# Design review: an antibody Fv against a bacterial nitroreductase

The target is a bacterial nitroreductase, and the binder is an antibody Fv made of heavy and light variable domains.

Target sequence: MNLKELIRSRRTIHQFKDEPVSWDLVEEALELSLWAPNHKLTEPWRYISANPEQRQQLVDLAVDLKKQKESEFSETKEKALRKKLSAPAHWIFLGISKSADPRTFEEDQATMACSVQIISLVLWEKGIGTKWSTGKFSIHPETYKILDISPDEIYLMGVLFIGIPDLIPAPPKKKAPGTFW

Starting design: VH: EVQLQESGPSLVKPSQTLSLTCSVTGDSFGSKTSSWIRKFPGNKLEYMGYIFAFFQNQYHPSLKSRISITRDTSKNQHYLQLSSVTTEDTATYYCANSIRDYWGEGTLVTVSA VL: DIVLTQSPATLSVTPGDSVSLSCRASQSISKALHWYQQKSHESPRLLIKYADELLSGIPSRFSGSGSGTDFTLSINSVETEDFGMYFCQQPVQPPSTFGGGTKLEIK

Predicted complex (target, then binder):
């Protein structure tokens, strides 16, 4: 698959098969993500995985937050959410080291987004899908406690779900980005 | 070509901290990641842990309270520290790259009074 | 933890024999299984990745097969340089685990 085909075919995956993915493939993608452009070479990327116990605690948190948001959250909806969150083979929390300089902090967020896109394309070439989720549970204060990380040192930008696609969405219709000169 | 080499003491007393260095040459990318594996007497292999520069370190659950893997990118070196060793930690220790197609020569560490 | 069980523990053969080494996983790992060789006084050497992908420089008499829980390393016409330990490894969930090994020795 050439680069143009890879870029055009990549989809965010919302439904994953409950199938294993080799961690070696994730490691390769993470190593390649270091080639993301990084102004001033701050190297701000922080990737955090969750062990099985932490992952269970995070699923519980996600369910609890949904219950708080919805006045009637059925047992059927809870079972569906737990199954959906358990299906991805890997979770990687996405963070950056905090900078006191606001410009550096803004630029560090941009290089993390570049890193995530590199990861997604590398994995997509291998038939592995991803979803970058920024839902409340992925950046919640309790998430920092569960992951054993300090909010004074790391700023979470969400979680990357990684797995074998169960459904590949149809490509979106692309509109012109506006008037060009 | 990537080359890895372990170095450190060959004899450590019980209750002390075992400290090993992995020196990497031939690929600056390899300086960002390292795995540590040990081989016990009787030919059993144990994956001890792995470090990626910007990733939270992953350690074998049985070693979590005693192990530290760190790096110095300016020296292209990775370090293994294993505290409170016992004779059961006697093994040949290897460093390897992330996909383990390059390994160091290994270093035998004996834990004995 | 995913447990890998290798059998037999020891396999005694004459050079020229063809052999098969077994690795069983305690749960499905799809094709995510690696095979290593370790000769006396050497470091482990990766032979096969992802069950059946032979690494560059490894003789074609080596092959791998399997998926799910049952995996096989085959050596067609064993040569004297092939004697040593063989390990399987699953890299599905960190930290990865190794099988207990099969010793291939001269009869």

The site centres on a target helix that carries acidic Asp24, Glu27, Glu28 and Glu31 alongside hydrophobic Trp23, Leu25, Leu30 and Leu34. It extends to the preceding target loop, Glu19 to Ser22, and to Glu43 and the strand from Trp45 to Ser49. In the starting design, heavy CDR-H2 spans helix and strand, heavy CDR-H3 meets the acidic residues, and the light chain covers the loop and the start of the helix.

All structures and binding outcomes here are computed predictions, with nothing measured experimentally. Residues are numbered sequentially along each chain rather than by an antibody convention. Each round mutates the current lead, meaning the best design so far.

## The helix face and the light-chain loops

Round 1 examines the heavy Phe52Tyr/light Pro94Asn variant, and the result is a large loss in predicted binding relative to the starting design. Originally, heavy Phe52 rests against target Leu30, Glu31 and Leu34, and light Pro94 against target Trp23. The variant cannot be placed reliably on the target, so its contacts are unknown. Both mutations add polarity at largely hydrophobic contacts, which may be the cost, and neither is kept.

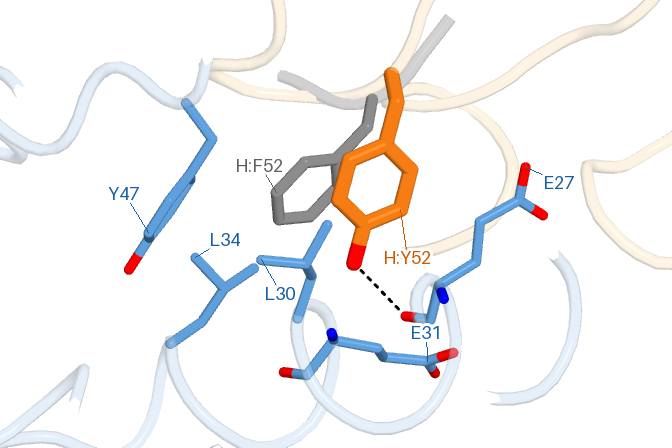
Heavy Phe52Tyr is shown with the old side chain in gray, the new one in orange, and target Glu27, Leu30, Glu31, Leu34 and Tyr47 in blue. In every panel, a dashed line is a polar contact in that particular model; the text counts only contacts that most of the models share.

In round 2, light Pro91Thr is predicted to improve binding greatly. Like the proline, the threonine lies against target Asp24 and shares a backbone hydrogen bond with target Trp23, but it adds a hydrogen bond to target Ser22. Nearby, light Ser30 gains a hydrogen bond to target Glu19, and light Tyr50 settles against target Asp24. A small hydroxyl-bearing side chain appears to suit the polar start of the helix, and this variant becomes the current lead.

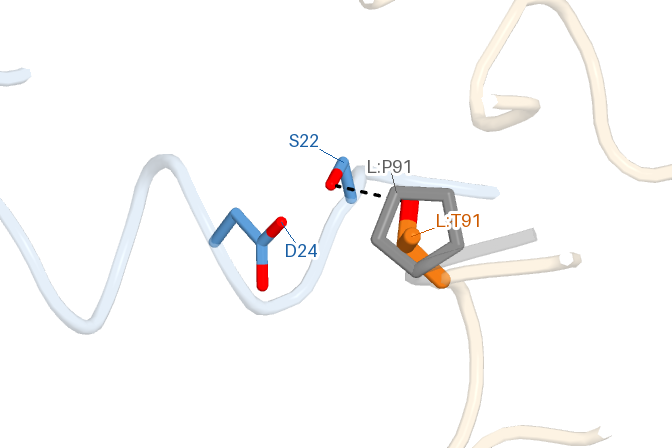
Light Pro91Thr is shown beside target Ser22 and Asp24.

After light Ile29Asp/Thr91Leu in round 3, the predicted affinity is far lower. In the current lead, light Ile29 only grazes target Pro20, while light Thr91 bonds to target Ser22. Leucine is bulkier and cannot make that side-chain bond, and aspartate may unsettle CDR-L1. With no dependable model of the complex, both ideas remain conjecture. The lead is unchanged.

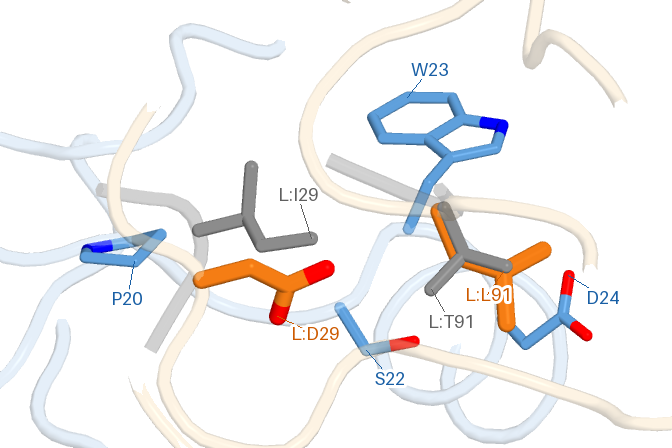
Light Ile29Asp/Thr91Leu is shown with target Pro20, Ser22, Trp23 and Asp24.

## The heavy-chain loops across helix and strand

Modelled binding after heavy Phe29His/Tyr50Met, in round 4, is about the same. Heavy residue 29 trades target Glu31 and Leu34 for Trp35. Heavy Met50 still touches target Glu27 but lacks the tyrosine's hydrogen bond to target Trp23, which heavy Gln58 now supplies. Heavy Ser98 also loses its bond to target Glu31. These exchanges may roughly cancel, and the pair is not carried forward.

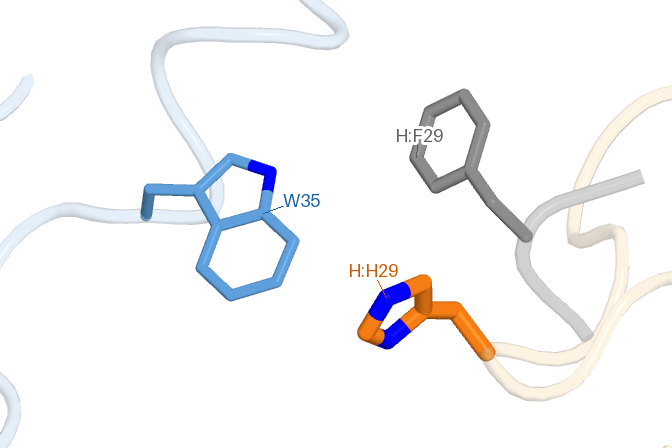
Heavy Phe29His is shown near target Trp35, with the old binder superimposed on the new pose.

Round 5 tests heavy Phe54Tyr/Ile99Arg, and the computed result is a gain in binding over the current lead. Heavy Tyr54 keeps the ring's contacts with target Leu34, Glu43 and Trp45 and adds a hydrogen bond to Glu43. It stops packing against target Tyr47, although their backbone bond persists. Heavy residue 99 exchanges a contact with target Asp24 for a salt bridge to target Glu31. Each mutation gives a target carboxylate a partner, so either could account for the gain. Both join the lead.

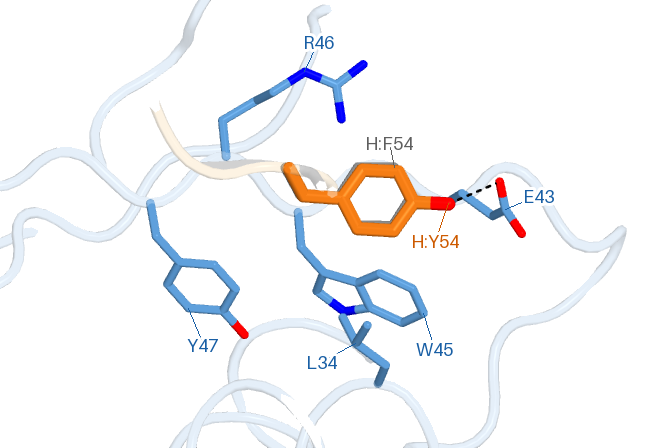
Heavy Phe54Tyr is shown among target Leu34, Glu43, Trp45, Arg46 and Tyr47.

In round 6, heavy Phe52His/Phe55Ile improves predicted binding. Heavy Phe52 leans on target Leu30 and Glu31, whereas histidine lies against target Glu27 and hydrogen-bonds to Glu31. Heavy Ile55 retains target Trp23 and Leu30 but gives up Tyr47 and Ser49.

Around them, heavy Tyr50 packs against target Trp23, and heavy Gln56 bonds to the backbones of target Tyr47 and Leu147. Heavy Ser98 loses its bond to target Glu31, and light Thr91 its packing against target Asp24. The smaller side chains may let CDR-H2 sit better along the strand, though their contributions cannot be separated. This variant becomes the current lead.

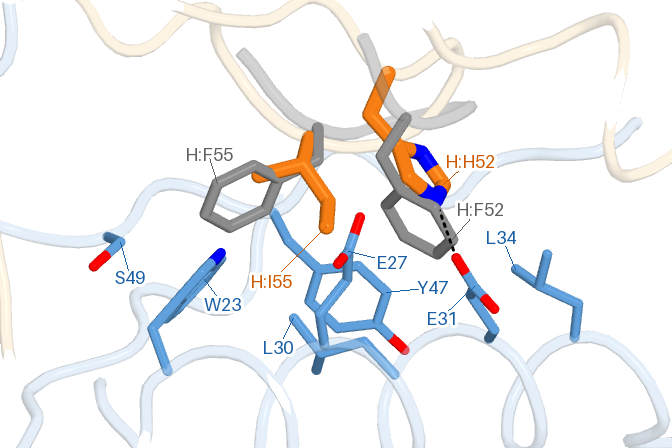
Heavy Phe52His/Phe55Ile is shown with target Trp23, Glu27, Leu30, Glu31, Leu34, Tyr47 and Ser49.

## Around target Trp23 and Glu27

After heavy Tyr50Phe/light Ser28Glu in round 7, the computed affinity is essentially unchanged. Lacking the hydroxyl, heavy Phe50 loses the hydrogen bond to target Trp23 and only brushes that residue. Light Glu28 makes fuller contact with target Pro20 than serine does. Heavy His52 leaves target Glu27, and light Ser30 loses its bond to target Glu19. These losses seem either cheap or compensated, and the lead stays as it is.

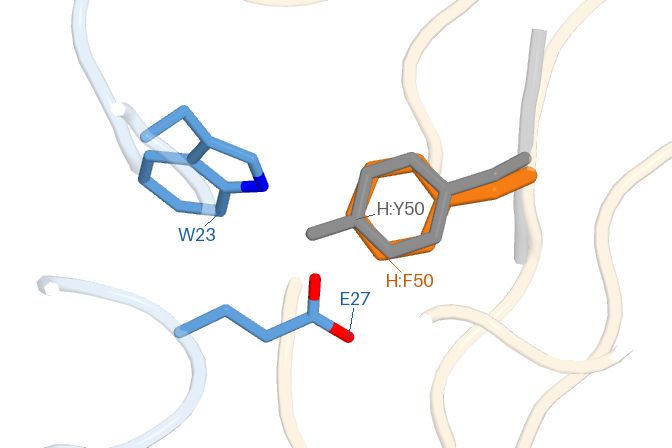
Heavy Tyr50Phe is shown beside target Trp23 and Glu27.

Binding after heavy Gln58His/Ser98Thr, in round 8, is predicted to be weaker. Heavy His58 firms up a marginal contact with target Ser49. However, heavy Ser98 hydrogen-bonds to target Glu27 in the current lead, and threonine finds no lasting contact. Heavy Tyr50 also switches from target Trp23 to Glu27, among other shifts. Threonine's extra methyl group may misdirect its hydroxyl, but the histidine could also drive the rearrangement. Both are dropped.

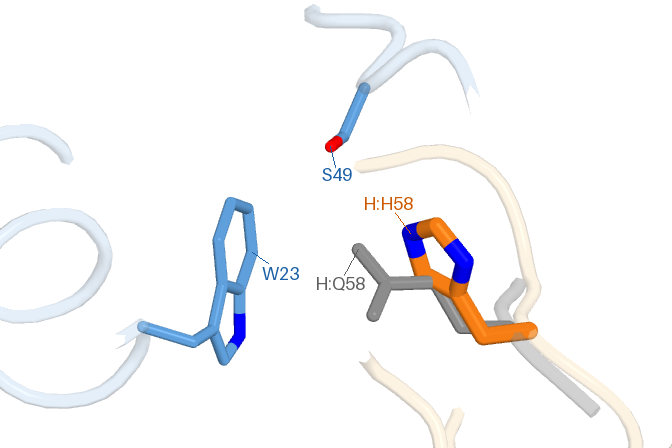
Heavy Gln58His is shown with target Trp23 and Ser49.

Round 9 examines heavy Tyr54Phe/light Ser96Arg, and the result is a loss in predicted binding. Heavy Phe54 keeps its packing but cannot hydrogen-bond to target Glu43. Light Arg96, replacing a serine with no stable contact, reaches target Trp23 and forms salt bridges with target Asp24 and Glu27. Meanwhile, heavy Tyr50 and His52 lose their packing against target Trp23 and Glu27, respectively. The new salt bridges apparently fail to offset the missing hydroxyl, the disturbed neighbours or both, and the lead is retained.

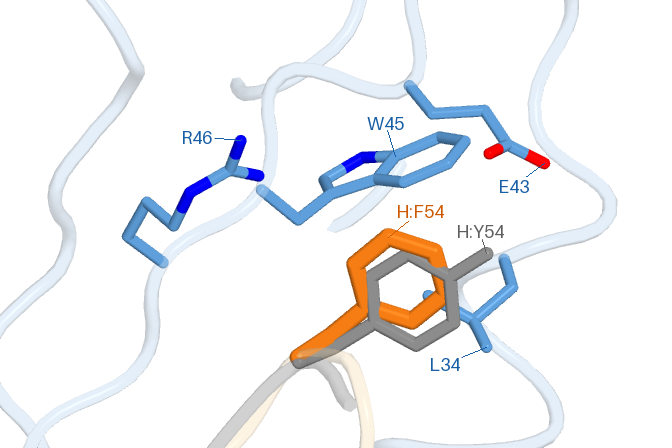
Heavy Tyr54Phe is shown among target Leu34, Glu43, Trp45 and Arg46.

## The target's Pro20 loop and acidic side chains

In round 10, light Ser28Ile/Ser30Gly has little effect on modelled binding. Light Ile28 turns a glancing contact with target Pro20 into packing, while light Gly30 gives up most of serine's contact with that proline and its hydrogen bond to target Glu19. This edge of the site may be tolerant, or the mutations may offset each other. Neither is adopted.

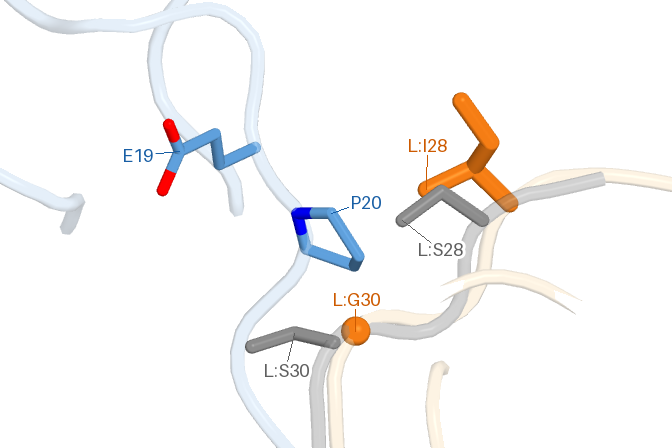
Light Ser28Ile/Ser30Gly is shown beside target Glu19 and Pro20.

After heavy Ser98Tyr/light Ile29Val in round 11, the expected affinity is much lower. Heavy Tyr98 replaces serine's hydrogen bond to target Glu27 with packing and bonds to the backbone of target Asp24. Light residue 29 skims target Pro20 both before and after. Heavy Tyr50 and His52 lose packing against the helix, and light Ser30 loses its bond to target Glu19. Crowding by the large ring is plausible, although an indirect effect of the valine cannot be excluded. The lead stands.

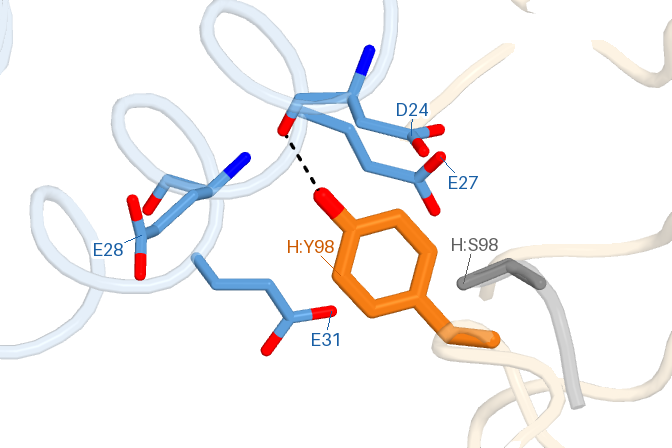
Heavy Ser98Tyr is shown with target Asp24, Glu27, Glu28 and Glu31.

Predicted binding after heavy Tyr54Arg/light Tyr50Thr, in round 12, is far weaker. Heavy Arg54 preserves the packing and backbone bond and forms a salt bridge with target Glu43, but it also brings positive charge close to target Arg46. Light Thr50 keeps none of the tyrosine's contacts with target Ser22, Asp24 and Leu25. Repulsion and lost aromatic surface could both contribute, and the variant is set aside.

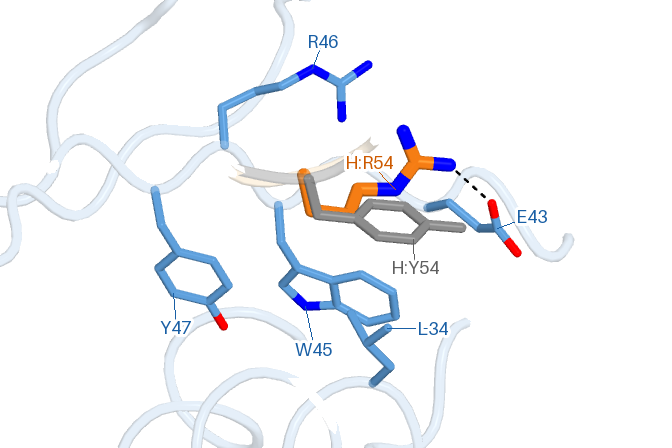
Heavy Tyr54Arg is shown among target Leu34, Glu43, Trp45, Arg46 and Tyr47.

Round 13 tests heavy Arg99Lys/light Val92Phe, and the computed result is a large loss of binding. Heavy Arg99 lies along target Glu28 and pairs with Glu31, whereas lysine holds neither despite its equal charge. Light Phe92 extends valine's contact with target Pro20 to Val21 and Ser22 and adds a backbone bond to Trp23. Other contacts appear, including a salt bridge from heavy Lys32 to target Glu43, but heavy Phe29 leaves target Glu31 and Leu34, and heavy Tyr50 loses its bond to target Trp23. Arginine's reach may matter, or the phenylalanine may shift the binder. Neither mutation is kept.

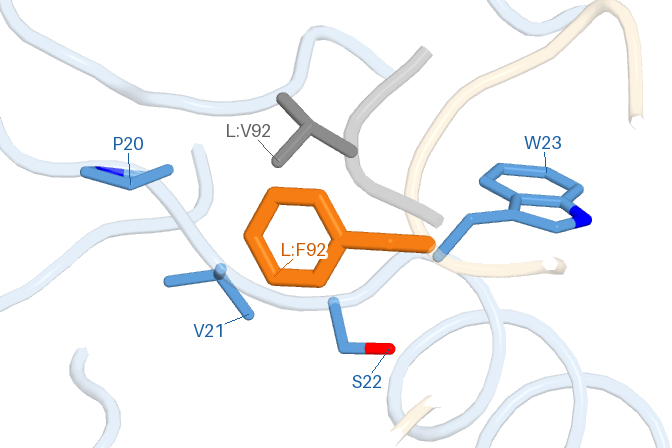
Light Val92Phe is shown with target Pro20, Val21, Ser22 and Trp23.

## The strand edge and target Leu147

In round 14, heavy Gln56Glu is predicted to weaken binding. Glutamate keeps the backbone bond to target Tyr47 and the packing against Ile48, but loses the hydrogen bond to the backbone of target Leu147. Elsewhere, heavy Ile55 gains contact with target Tyr47 and heavy His52 loses target Glu27. Because glutamine and glutamate have nearly the same shape, the likely cause is the exchange of a hydrogen-bond donor for a negative charge near target Asp148. The lead keeps glutamine.

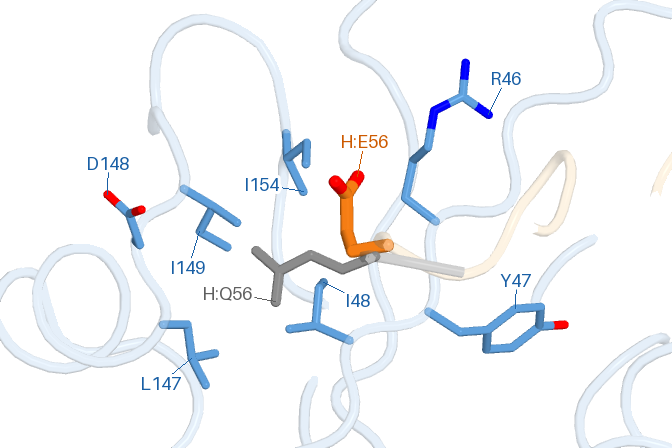
Heavy Gln56Glu is shown near target Arg46, Tyr47, Ile48, Leu147 and Asp148.

After heavy Gln56Ile/light Tyr50Gln in round 15, the modelled affinity is far lower. Heavy Ile56 likewise holds the strand but loses the bond to target Leu147. Light Gln50 offers a hydrogen bond to target Ser22 in place of the ring's broad packing. Light Thr91 gains contact with target Asp24, while heavy Tyr50, heavy His52 and light Ser30 each lose an interaction. The result fits a preference for both the heavy-chain amide and the light-chain ring, without showing which matters more. The pair is discarded.

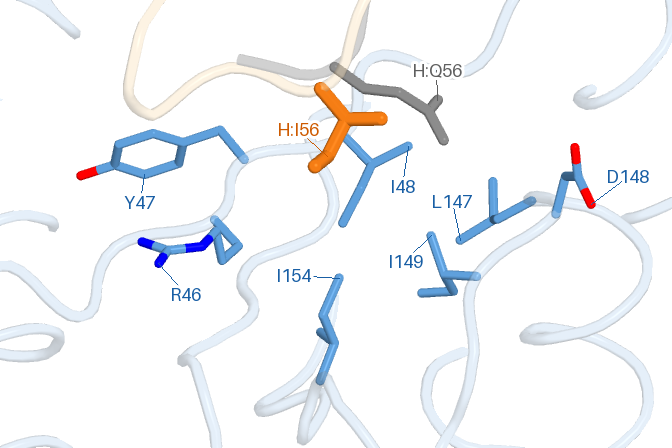
Heavy Gln56Ile is shown near target Arg46, Tyr47, Ile48, Leu147 and Asp148.

## The interface as a whole

The best design is the lead from round 6, carrying heavy Phe52His/Phe54Tyr/Phe55Ile/Ile99Arg and light Pro91Thr. Its predicted binding is far better than that of the starting design, and its interface is modelled with confidence.

Final design: VH: EVQLQESGPSLVKPSQTLSLTCSVTGDSFGSKTSSWIRKFPGNKLEYMGYIHAYIQNQYHPSLKSRISITRDTSKNQHYLQLSSVTTEDTATYYCANSRRDYWGEGTLVTVSA VL: DIVLTQSPATLSVTPGDSVSLSCRASQSISKALHWYQQKSHESPRLLIKYADELLSGIPSRFSGSGSGTDFTLSINSVETEDFGMYFCQQTVQPPSTFGGGTKLEIK

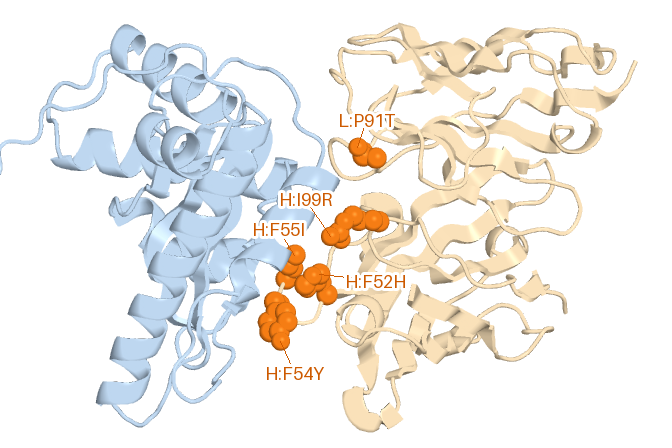
The whole final complex is shown with the target in pale blue, the binder in pale orange and the side chains that differ from the start as orange spheres.

At the start of the target helix, the predictions favor a small hydrogen-bonding residue at light 91, where threonine's reach to target Ser22 accompanies the only gain traced to a single mutation. Beside it, they favor keeping the broad ring of light Tyr50. Light His34 and heavy Arg100 partner target Asp24, though neither is varied.

Along the helix, the favored combination meets target Glu27 and Glu31 with compact, polar heavy His52 and Ser98 and the longer heavy Arg99, while hydrophobic heavy Ile55 covers target Trp23 and Leu30. At the strand, heavy Tyr54 and Gln56 pair with the backbone of target Tyr47 and offer neutral donors to target Glu43 and Leu147. Apart from heavy Gln56, these preferences rest on paired mutations and are less certain.

The predictions argue against an acid at heavy 56 and, more tentatively, against bulk at heavy 98 or light 91, arginine at heavy 54, lysine at heavy 99 and loss of the ring at light 50. Heavy 29 and 50 and light 28 and 30 appear more forgiving. Although the site is acidic, a new salt bridge does not ensure a predicted gain: the models favor well-placed partners for the target's polar groups that leave the surrounding packing largely intact.